A nanobody against the CpXC domain-containing protein of Mesorhizobium: what the interface asks for

The target is a CpXC domain-containing protein from the bacterium Mesorhizobium; the sequence modelled here may be only one domain of it. The binder is a nanobody, a single antibody domain that reaches its target mainly through three loops, CDR1, CDR2 and CDR3. Every structure below is a computed model, and every effect on binding is a computational estimate made from the interface, not a laboratory result. Residues are numbered sequentially along each chain as shown, not by an antibody scheme.

Target sequence: MPWTLMHAHDAGQVARIRCGHCNIKRFYKPKELREVIGNVSIEDVRAKVRCEKCGRKESMNAELFHPVGQEAVTIRFRRLVEIRWEKRVIWKDE

Starting nanobody: DVQLVESGGGLVQPGGSLRLSCAASESISSKYYMAWYRQGPGEQRELVAVILNKGRTEYADSVKGRFTISRDNAKNMVYLLMSNLRPEDTAVYYCNRGSSAPWGQGTQVTVSS

Computed backbone of the complex, before any changes:
């Protein structure tokens, strides 16, 4: 059985996603992350995300953990506000 | 970045026991959960056991009752005690700190008569 984002949510864990190239780091609630990329395991998260600055996937690092002490009260989450669906029409000449 | 080194594998007869060890290059404090995975010949890597920061454990159905995961945070060690081994348990076993970091070399377990 894989350890999924919902397991992480139920266990009170936090997701940290970092771009190793840009050194940009973001914290997510696993339940909100699941809404965007599906109920995947942490090792699969890398394939579902890319750096918002450089666009690369291969530099991404993802980690689940339990914040403790001061970190538990100082983490600032990147929060899910809205998911929008837009129609895109693609034509190709034969 | 933490490095994890697996050891304790070997050749064992069916019904035998082994204890695998995972040494971490830095603290695996109560902040982190730890896991064992395995990958058999021609198979995808699969989760075997998880131990959470407060000691709660979870196991794959195929190993329940036979395998026990434990941790010693003071020594930065994680263990997998494997009992009543079967040929199907033959695989390279990997330790992980719940991250997408590169896998270590693993430790080979071979169960054969």
């Amino acid at each position: 059985m894989p350890w999924t984002l919902m397991h992480a949510h139920d266990a009170g864990q936090v997701a940290r996603i970092r771009c190793g190239h840009c050194n940009i780091k973001r914290f997510y609630k696993p339940k909100e992350l699941r809404e965007v990329i599906g109920n995947v395991s942490i090792e699969d998260v890398r394939a579902k995300v890319r750096c918002e600055k450089c666009g690369r996937k291969e530099s991404m690092n993802a980690e689940l953990f339990h914040p403790v002490g001061q970190e538990a009260v100082t983490i600032r989450f990147r929060r899910l506000v809205e998911i929008r669906w837009e129609k895109r029409v693609i034509w190709k000449d034969e | 970045d933490v490095q994890l080194v697996e050891s304790g594998g070997g050749l064992v007869q069916p019904g035998g026991s082994l204890r695998l060890s995972c040494a971490a290059s830095e603290s695996i404090s109560s902040k982190y959960y730890m896991a064992w995975y395995r990958q058999g010949p021609g198979e995808q890597r699969e989760l075997v056991a998880v131990i959470l920061n407060k000691g709660r454990t979870e196991y794959a159905d195929s190993v329940k009752g036979r395998f026990t995961i434990s941790r010693d945070n003071a020594k930065n060690m994680v263990y997998l005690l494997m009992s009543n081994l079967r040929p199907e348990d033959t695989a390279v076993y990997y330790c992980n700190r719940g991250s997408s970091a590169p896998w270590g070399q693993g430790t080979q377990v071979t169960v054969s008569s």

The site on the target combines a greasy patch with a good deal of charge. Met1 and Trp3 lie in a loop at the start of the chain. A strand from Met60 to Phe65 offers its backbone as well as its side chains, and His66 follows it. Around these sit basic residues (Arg16, Arg18, Arg46) and acidic ones (Glu43, Glu63, Glu71).

In the starting model, the binder's CDR1 lays Tyr32 against target Glu63 and Phe65, and Tyr33 against target Trp3, Gln13 and Leu64, while Lys31 forms a salt bridge with target Glu71. In CDR2, Val50 and Leu52 touch target Trp3. In CDR3, Arg97 pairs with target Glu63, and Gly98 and Ser100 make backbone hydrogen bonds to target Leu64 and Ala62. This design is the first template; each mutant is compared with the template of the moment.

Variant S100T, scored against the target: no predicted change in affinity. Ser100, in CDR3, rests on target Arg46 and hydrogen-bonds to Ala62 through both its backbone and its side chain. Thr100 keeps both bonds to Ala62 and adds one to Arg46. Threonine is also small and carries a hydroxyl, which probably explains why the swap is tolerated. The template keeps Ser100.

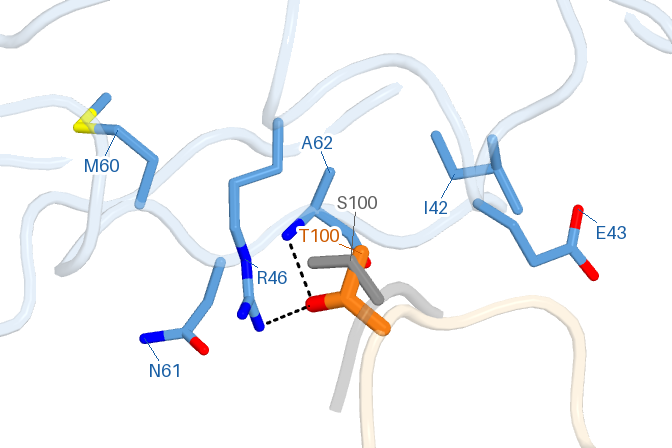
S100T in close-up, with the old side chain in gray, the new one in orange and target residues including Glu43, Arg46, Asn61 and Ala62 in blue. Throughout, dashed lines are the polar contacts of just the one model drawn; the description keeps to bonds found in a majority of the models.

Given Y32H together with S100W, the variant is expected to fall short of the template in binding the target. Tyr32 lies on target Glu63 and Phe65, and Ser100 holds Ala62. The model does not settle on a reliable placement for the mutant, so its new contacts cannot be read. Tryptophan is much larger than serine and may crowd position 100, but the two changes arrive together and neither can be blamed alone. The template stands.

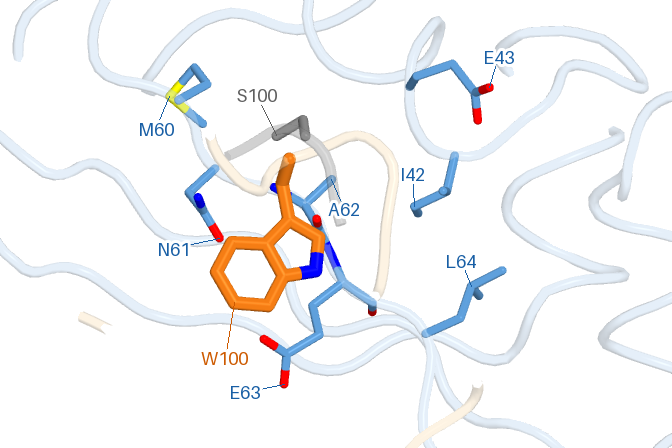
S100W laid onto the earlier design's pose, near target Glu43, Asn61, Ala62 and Glu63.

Annotation for the binder: L52Q makes it bind the target no differently, by prediction. Leu52, in CDR2, touches target Trp3. In the mutant the whole binder is placed differently, and Gln52 instead lies against target Trp85 and hydrogen-bonds to its backbone. The equal result therefore belongs to another arrangement, and says little about whether glutamine suits the original one. Leu52 stays.

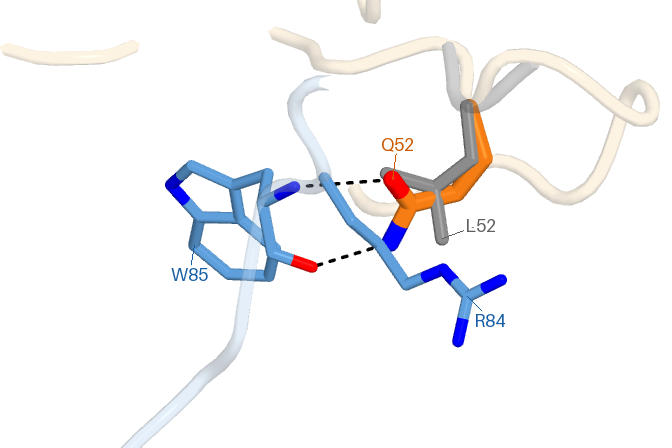
L52Q, with the old binder laid onto the new pose, beside target Arg84 and Trp85.

The G98L mutant should, by prediction, bind the target more avidly than the template. Gly98, in CDR3, has no side chain and meets target Leu64 only through a backbone hydrogen bond. Leu98 keeps that bond and adds a side chain that rests on target Trp3 and Leu64. Filling a greasy area with a greasy side chain is the likely reason. Leu98 is carried forward.

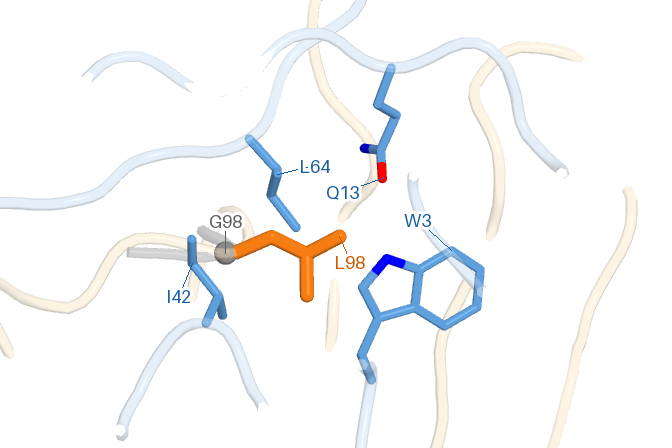
G98L in close-up, with target Trp3, Gln13, Ile42 and Leu64.

Variant V50P with E58D, scored against the target: a large predicted loss in affinity. Both residues belong to CDR2. Val50 packs against target Trp3, while Glu58 only grazes Met1 and Trp3. No dependable placement emerges for the mutant. Proline is rigid and may disturb the local backbone, though the pair leaves the blame undivided. Val50 and Glu58 remain.

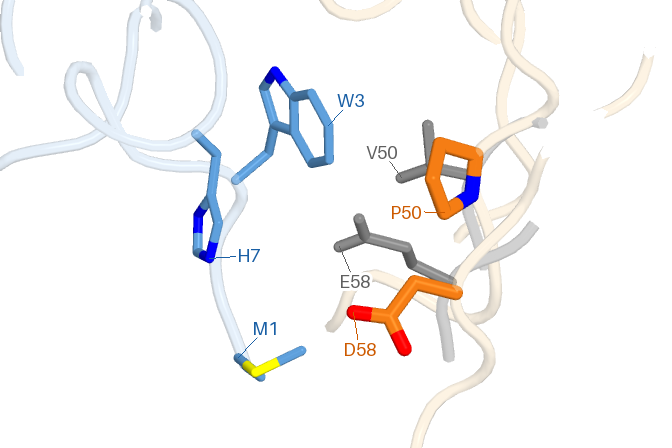
V50P and E58D in close-up, with target Met1, Trp3 and His7.

Given S99D, the variant is expected to fall far short of the template in binding the target. In the current template Ser99, in CDR3, hydrogen-bonds to target Asn61 and to the backbone of Ala62, and lies against Glu63. The mutant's placement is unreliable, so the fate of those contacts is unknown. An aspartate beside an acidic target residue would be expected to meet repulsion, which is a plausible cause. Ser99 stays.

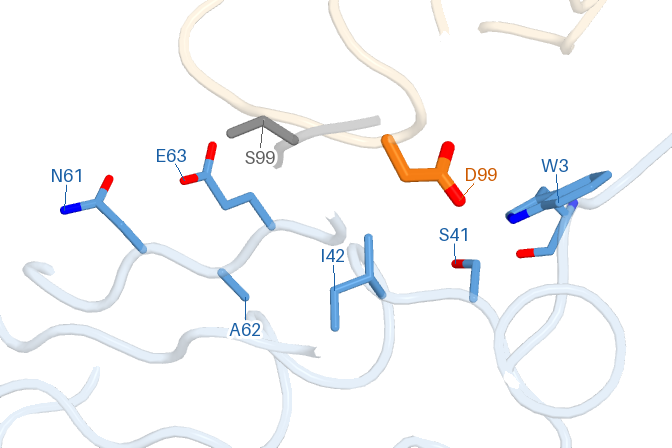
S99D in close-up, with target Asn61, Ala62 and Glu63 among the residues drawn.

Annotation for the binder: S99F makes it bind the target much worse, by prediction. The same serine contacts with Asn61, Ala62 and Glu63 are at stake, and again the model gives no trustworthy pose. Phenylalanine brings bulk and cannot hydrogen-bond through its side chain. Taken with the aspartate result, this suggests that the spot wants something both small and uncharged. Ser99 stays once more.

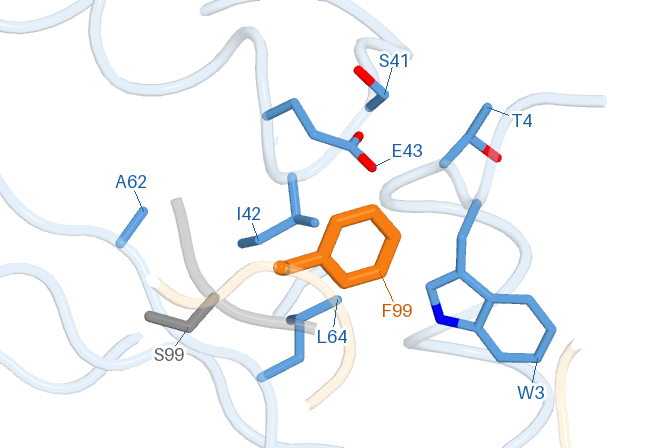
S99F laid onto the earlier design's pose, near target Trp3, Ile42, Glu43, Ala62 and Leu64.

The V50I mutant should, by prediction, bind the target more avidly than the template. Val50 touches target Trp3; Ile50 touches both Trp3 and Met1. Isoleucine is only slightly larger than valine and just as greasy, so the fuller hydrophobic contact probably accounts for the gain. Nearby, the binder's Tyr33 exchanges a hydrogen bond to the backbone of target Ala11 for one to His66. Ile50 joins Leu98 in the template.

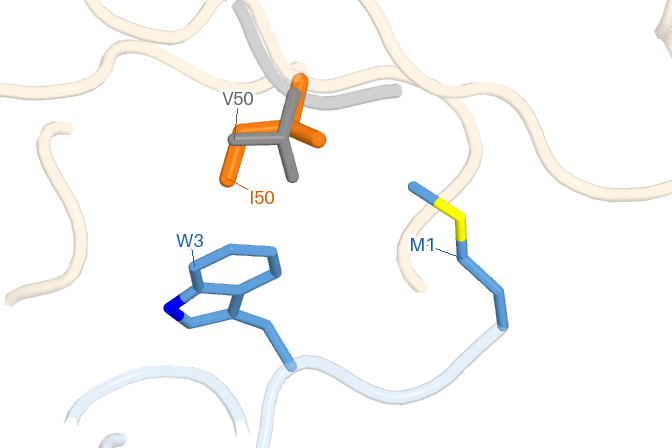
V50I in close-up, with target Met1 and Trp3.

Variant Y33F with Y59N, scored against the target: a predicted gain in affinity. Tyr33, in CDR1, lies on target Trp3, Ala11, Gln13 and His66, and hydrogen-bonds to His66. Phe33 gives up that bond and the His66 contact but stays on the other three. Tyr59, in CDR2, merely grazes target Met1, and so does Asn59. The ring may be more at home here without its polar hydroxyl, but the pair alone cannot prove it. Both changes are carried forward.

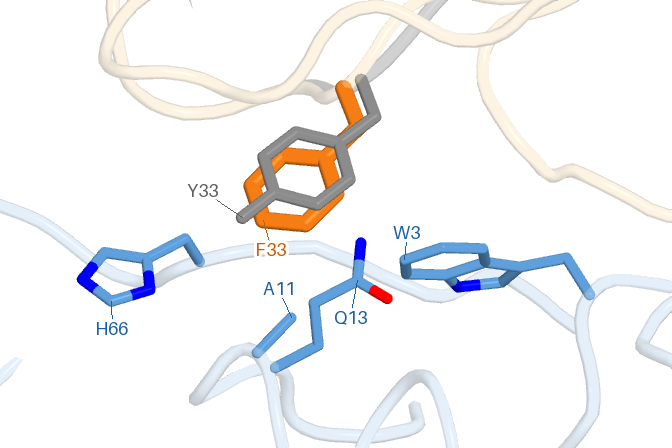
Y33F in close-up, with target Trp3, Ala11, Gln13 and His66.

Given N59Y, the variant is expected to equal the template in binding the target. This restores the original tyrosine while keeping Phe33. Either residue barely reaches target Met1, which fits the absence of an effect. It also clarifies the preceding gain: since position 59 makes no difference here, Y33F appears to carry it. The template keeps Asn59 for now.

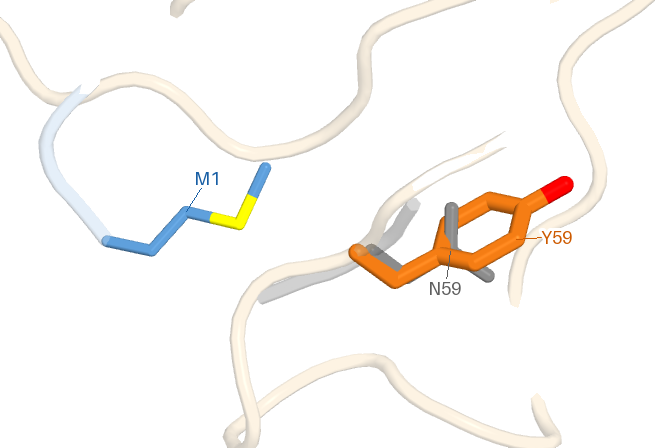
N59Y in close-up, with target Met1.

Annotation for the binder: K31N makes it bind the target much worse, by prediction. Lys31, in CDR1, forms a salt bridge with target Glu71, lies against Phe65 and makes a backbone hydrogen bond to His66. Asn31 keeps the backbone bond, but offers Glu71 only a hydrogen bond and loses Phe65. Replacing a full charge with a neutral, shorter side chain is the likely cost. Some CDR3 hydrogen bonds to target Asn61 disappear as well. Lys31 stays.

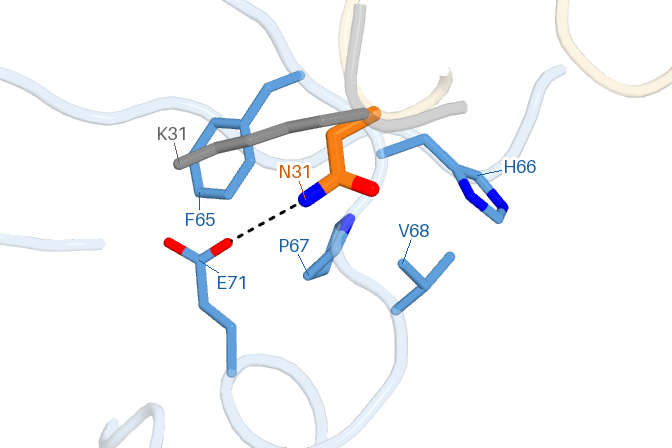
K31N in close-up, with target Phe65, His66 and Glu71 among the residues drawn.

The Y32W mutant should, by prediction, bind the target just as the template does. Tyr32 lies against target Phe65; Trp32 covers Phe65 and Glu63. One flat aromatic side chain replaces another, so the contact with Phe65 survives, and the extra contact brings no predicted benefit. Tyr32 is retained.

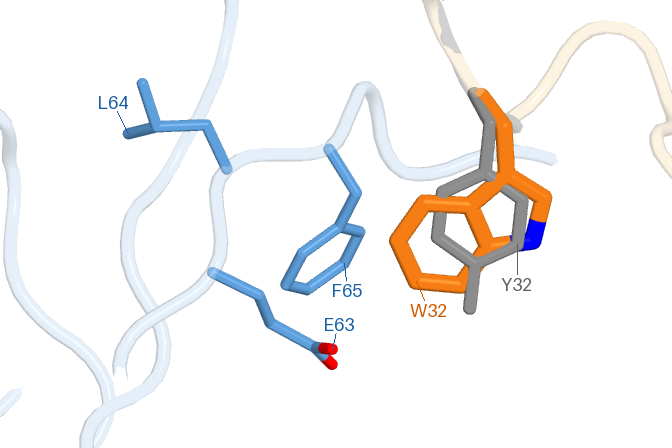
Y32W in close-up, with target Glu63, Leu64 and Phe65.

Variant S30D with N59Y, scored against the target: a predicted gain in affinity. Ser30, in CDR1, only skims target His66 and Val68, and Asp30 only skims His66. Position 59 again barely reaches Met1. Because N59Y alone changes nothing in this same template, the gain seems to come from S30D, yet the contacts do not explain it. Asp30 and Tyr59 both enter the template.

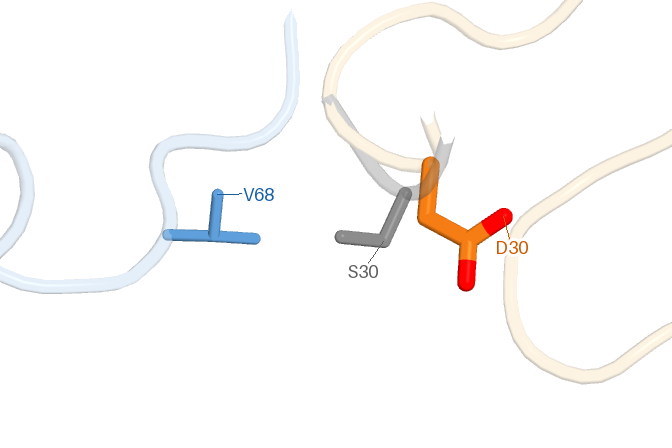
S30D in close-up, with target Val68.

Given S100E, the variant is expected to fall far short of the template in binding the target. Ser100 now hydrogen-bonds to target Asn61 as well as Ala62, and touches Arg46. Glu100 gains a salt bridge with Arg46 and keeps the backbone bond to Ala62, but its side chain no longer bonds to Asn61 or Ala62. The new charge pair apparently does not repay those losses. Ser100 stays.

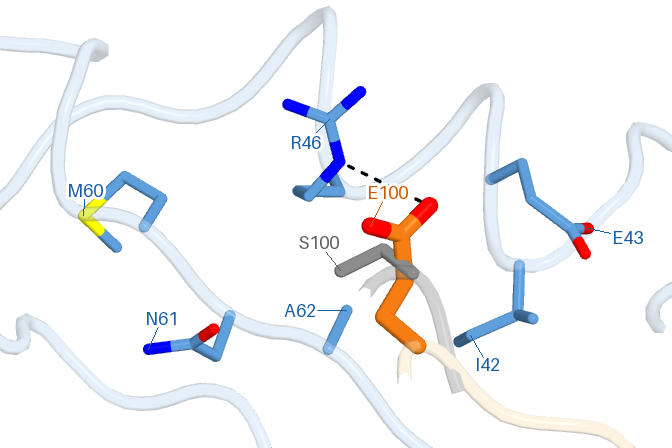
S100E in close-up, with target Glu43, Arg46, Asn61 and Ala62 among the residues drawn.

Annotation for the binder: I50V with L98G makes it bind the target much worse, by prediction. Both positions return to their starting residues. Val50 still touches target Trp3, but Gly98 loses its contact there and keeps only the backbone bond to Leu64. Less greasy surface against Trp3 is a reasonable explanation. The pair does not divide the loss, though each forward change gives a predicted gain by itself. Ile50 and Leu98 remain.

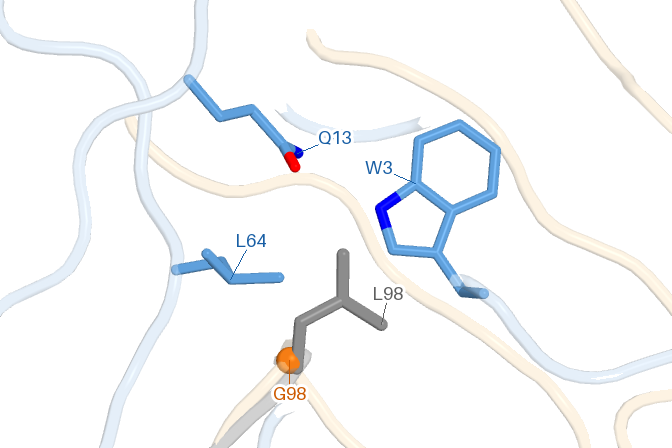
L98G in close-up, with target Trp3, Gln13 and Leu64.

The Y32L, I50L mutant should, by prediction, bind the target far less avidly than the template. Tyr32 rests on target Phe65 and Ile50 on Trp3. No reliable pose is found for the mutant. Leucine removes the aromatic ring at position 32 and changes the branching at position 50; either could matter, and the pair cannot say which. Both original residues stay.

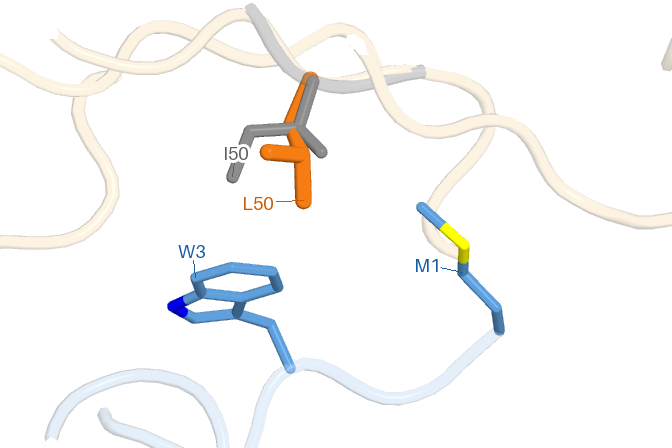
I50L laid onto the earlier design's pose, near target Met1 and Trp3.

Variant F33K with N53L, scored against the target: a large predicted loss in affinity. Phe33 lies among target Trp3, Ala11, Gln13 and His66, whereas Asn53, in CDR2, only skims His66. The mutant has no dependable placement. A charged lysine is a poor match for the mostly greasy surroundings of Phe33, which is the likelier source of trouble, though not an isolated one. The template is unchanged.

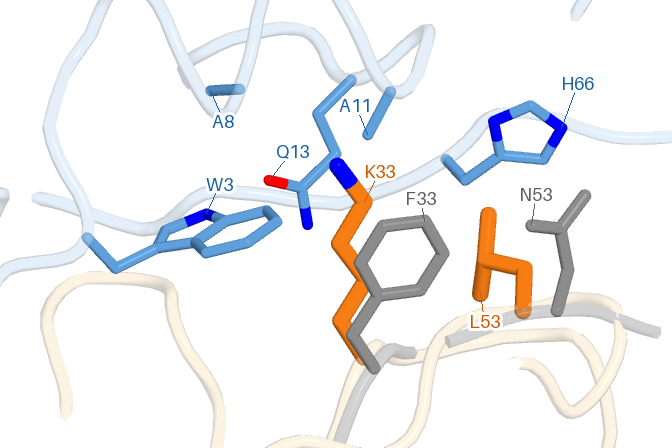
F33K and N53L laid onto the earlier design's pose, near target Trp3, Ala11, Gln13 and His66.

Given E58D with R97T, the variant is expected to fall short of the template in binding the target. Arg97, in CDR3, forms a salt bridge with target Glu63, although it also sits near the like-charged Arg16. Thr97 has no charge to offer Glu63 and only grazes Leu64. Asp58, for its part, rests on target Met1. The missing salt bridge is the probable reason, with the caveat that two changes are made at once. Glu58 and Arg97 stay.

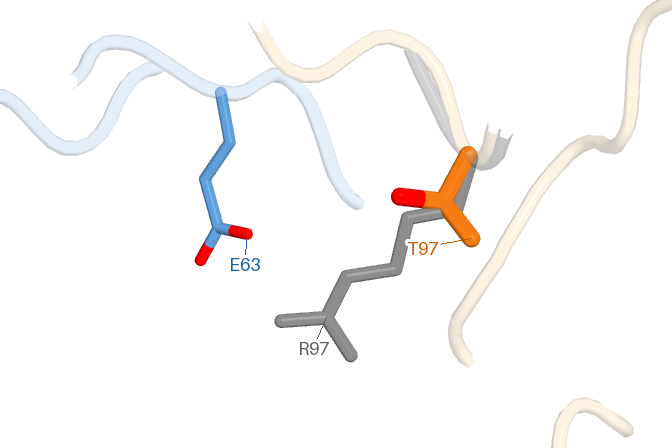
R97T in close-up, with target Glu63.

The best design overall is therefore the template that carries S30D, Y33F, V50I and G98L, with Tyr59 as at the start. It is predicted to bind far better than the starting nanobody, and its modelled interface is a confident one.

Final nanobody: DVQLVESGGGLVQPGGSLRLSCAASESISDKYFMAWYRQGPGEQRELVAIILNKGRTEYADSVKGRFTISRDNAKNMVYLLMSNLRPEDTAVYYCNRLSSAPWGQGTQVTVSS

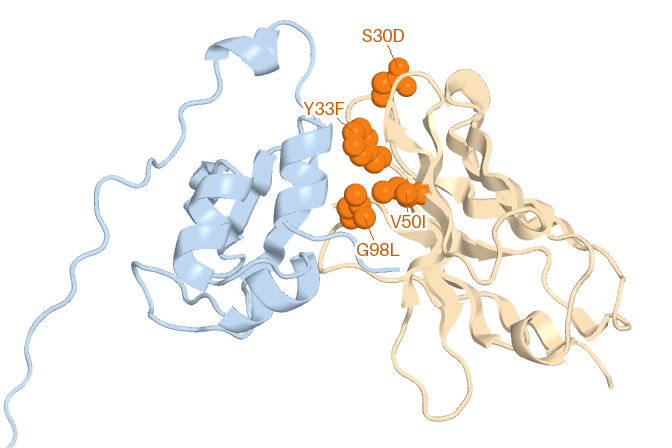
The whole final complex, with the target in pale blue, the binder in pale orange and the side chains that differ from the start as orange spheres.

For this target, the predictions favor a greasy center built around target Trp3. Binder position 50 does best with isoleucine, position 98 with leucine rather than glycine, and position 33 with phenylalanine, whose ring does well without a hydroxyl. Around that center, charges should match. Lys31 facing target Glu71 is strongly favored over asparagine, and Arg97 facing Glu63 looks worth keeping, though its loss is seen only alongside E58D.

Along the target strand at Asn61 and Ala62, the binder needs small side chains that can hydrogen-bond. Position 99 favors serine over both aspartate and phenylalanine. Position 100 accepts serine or threonine but not glutamate, even with Arg46 in reach, and tryptophan there is doubtful. Position 32 takes tyrosine or tryptophan equally well over target Phe65; histidine and leucine appear only in losing pairs.

Position 59 seems free to vary between tyrosine and asparagine. Aspartate at position 30 is favored for reasons the contacts leave open, and position 52 remains unsettled because its one change moves the whole binder. What to avoid, on these predictions, is trimming the greasy contacts on Trp3, giving up the charge that faces Glu71, or putting bulk or negative charge where CDR3 meets the strand.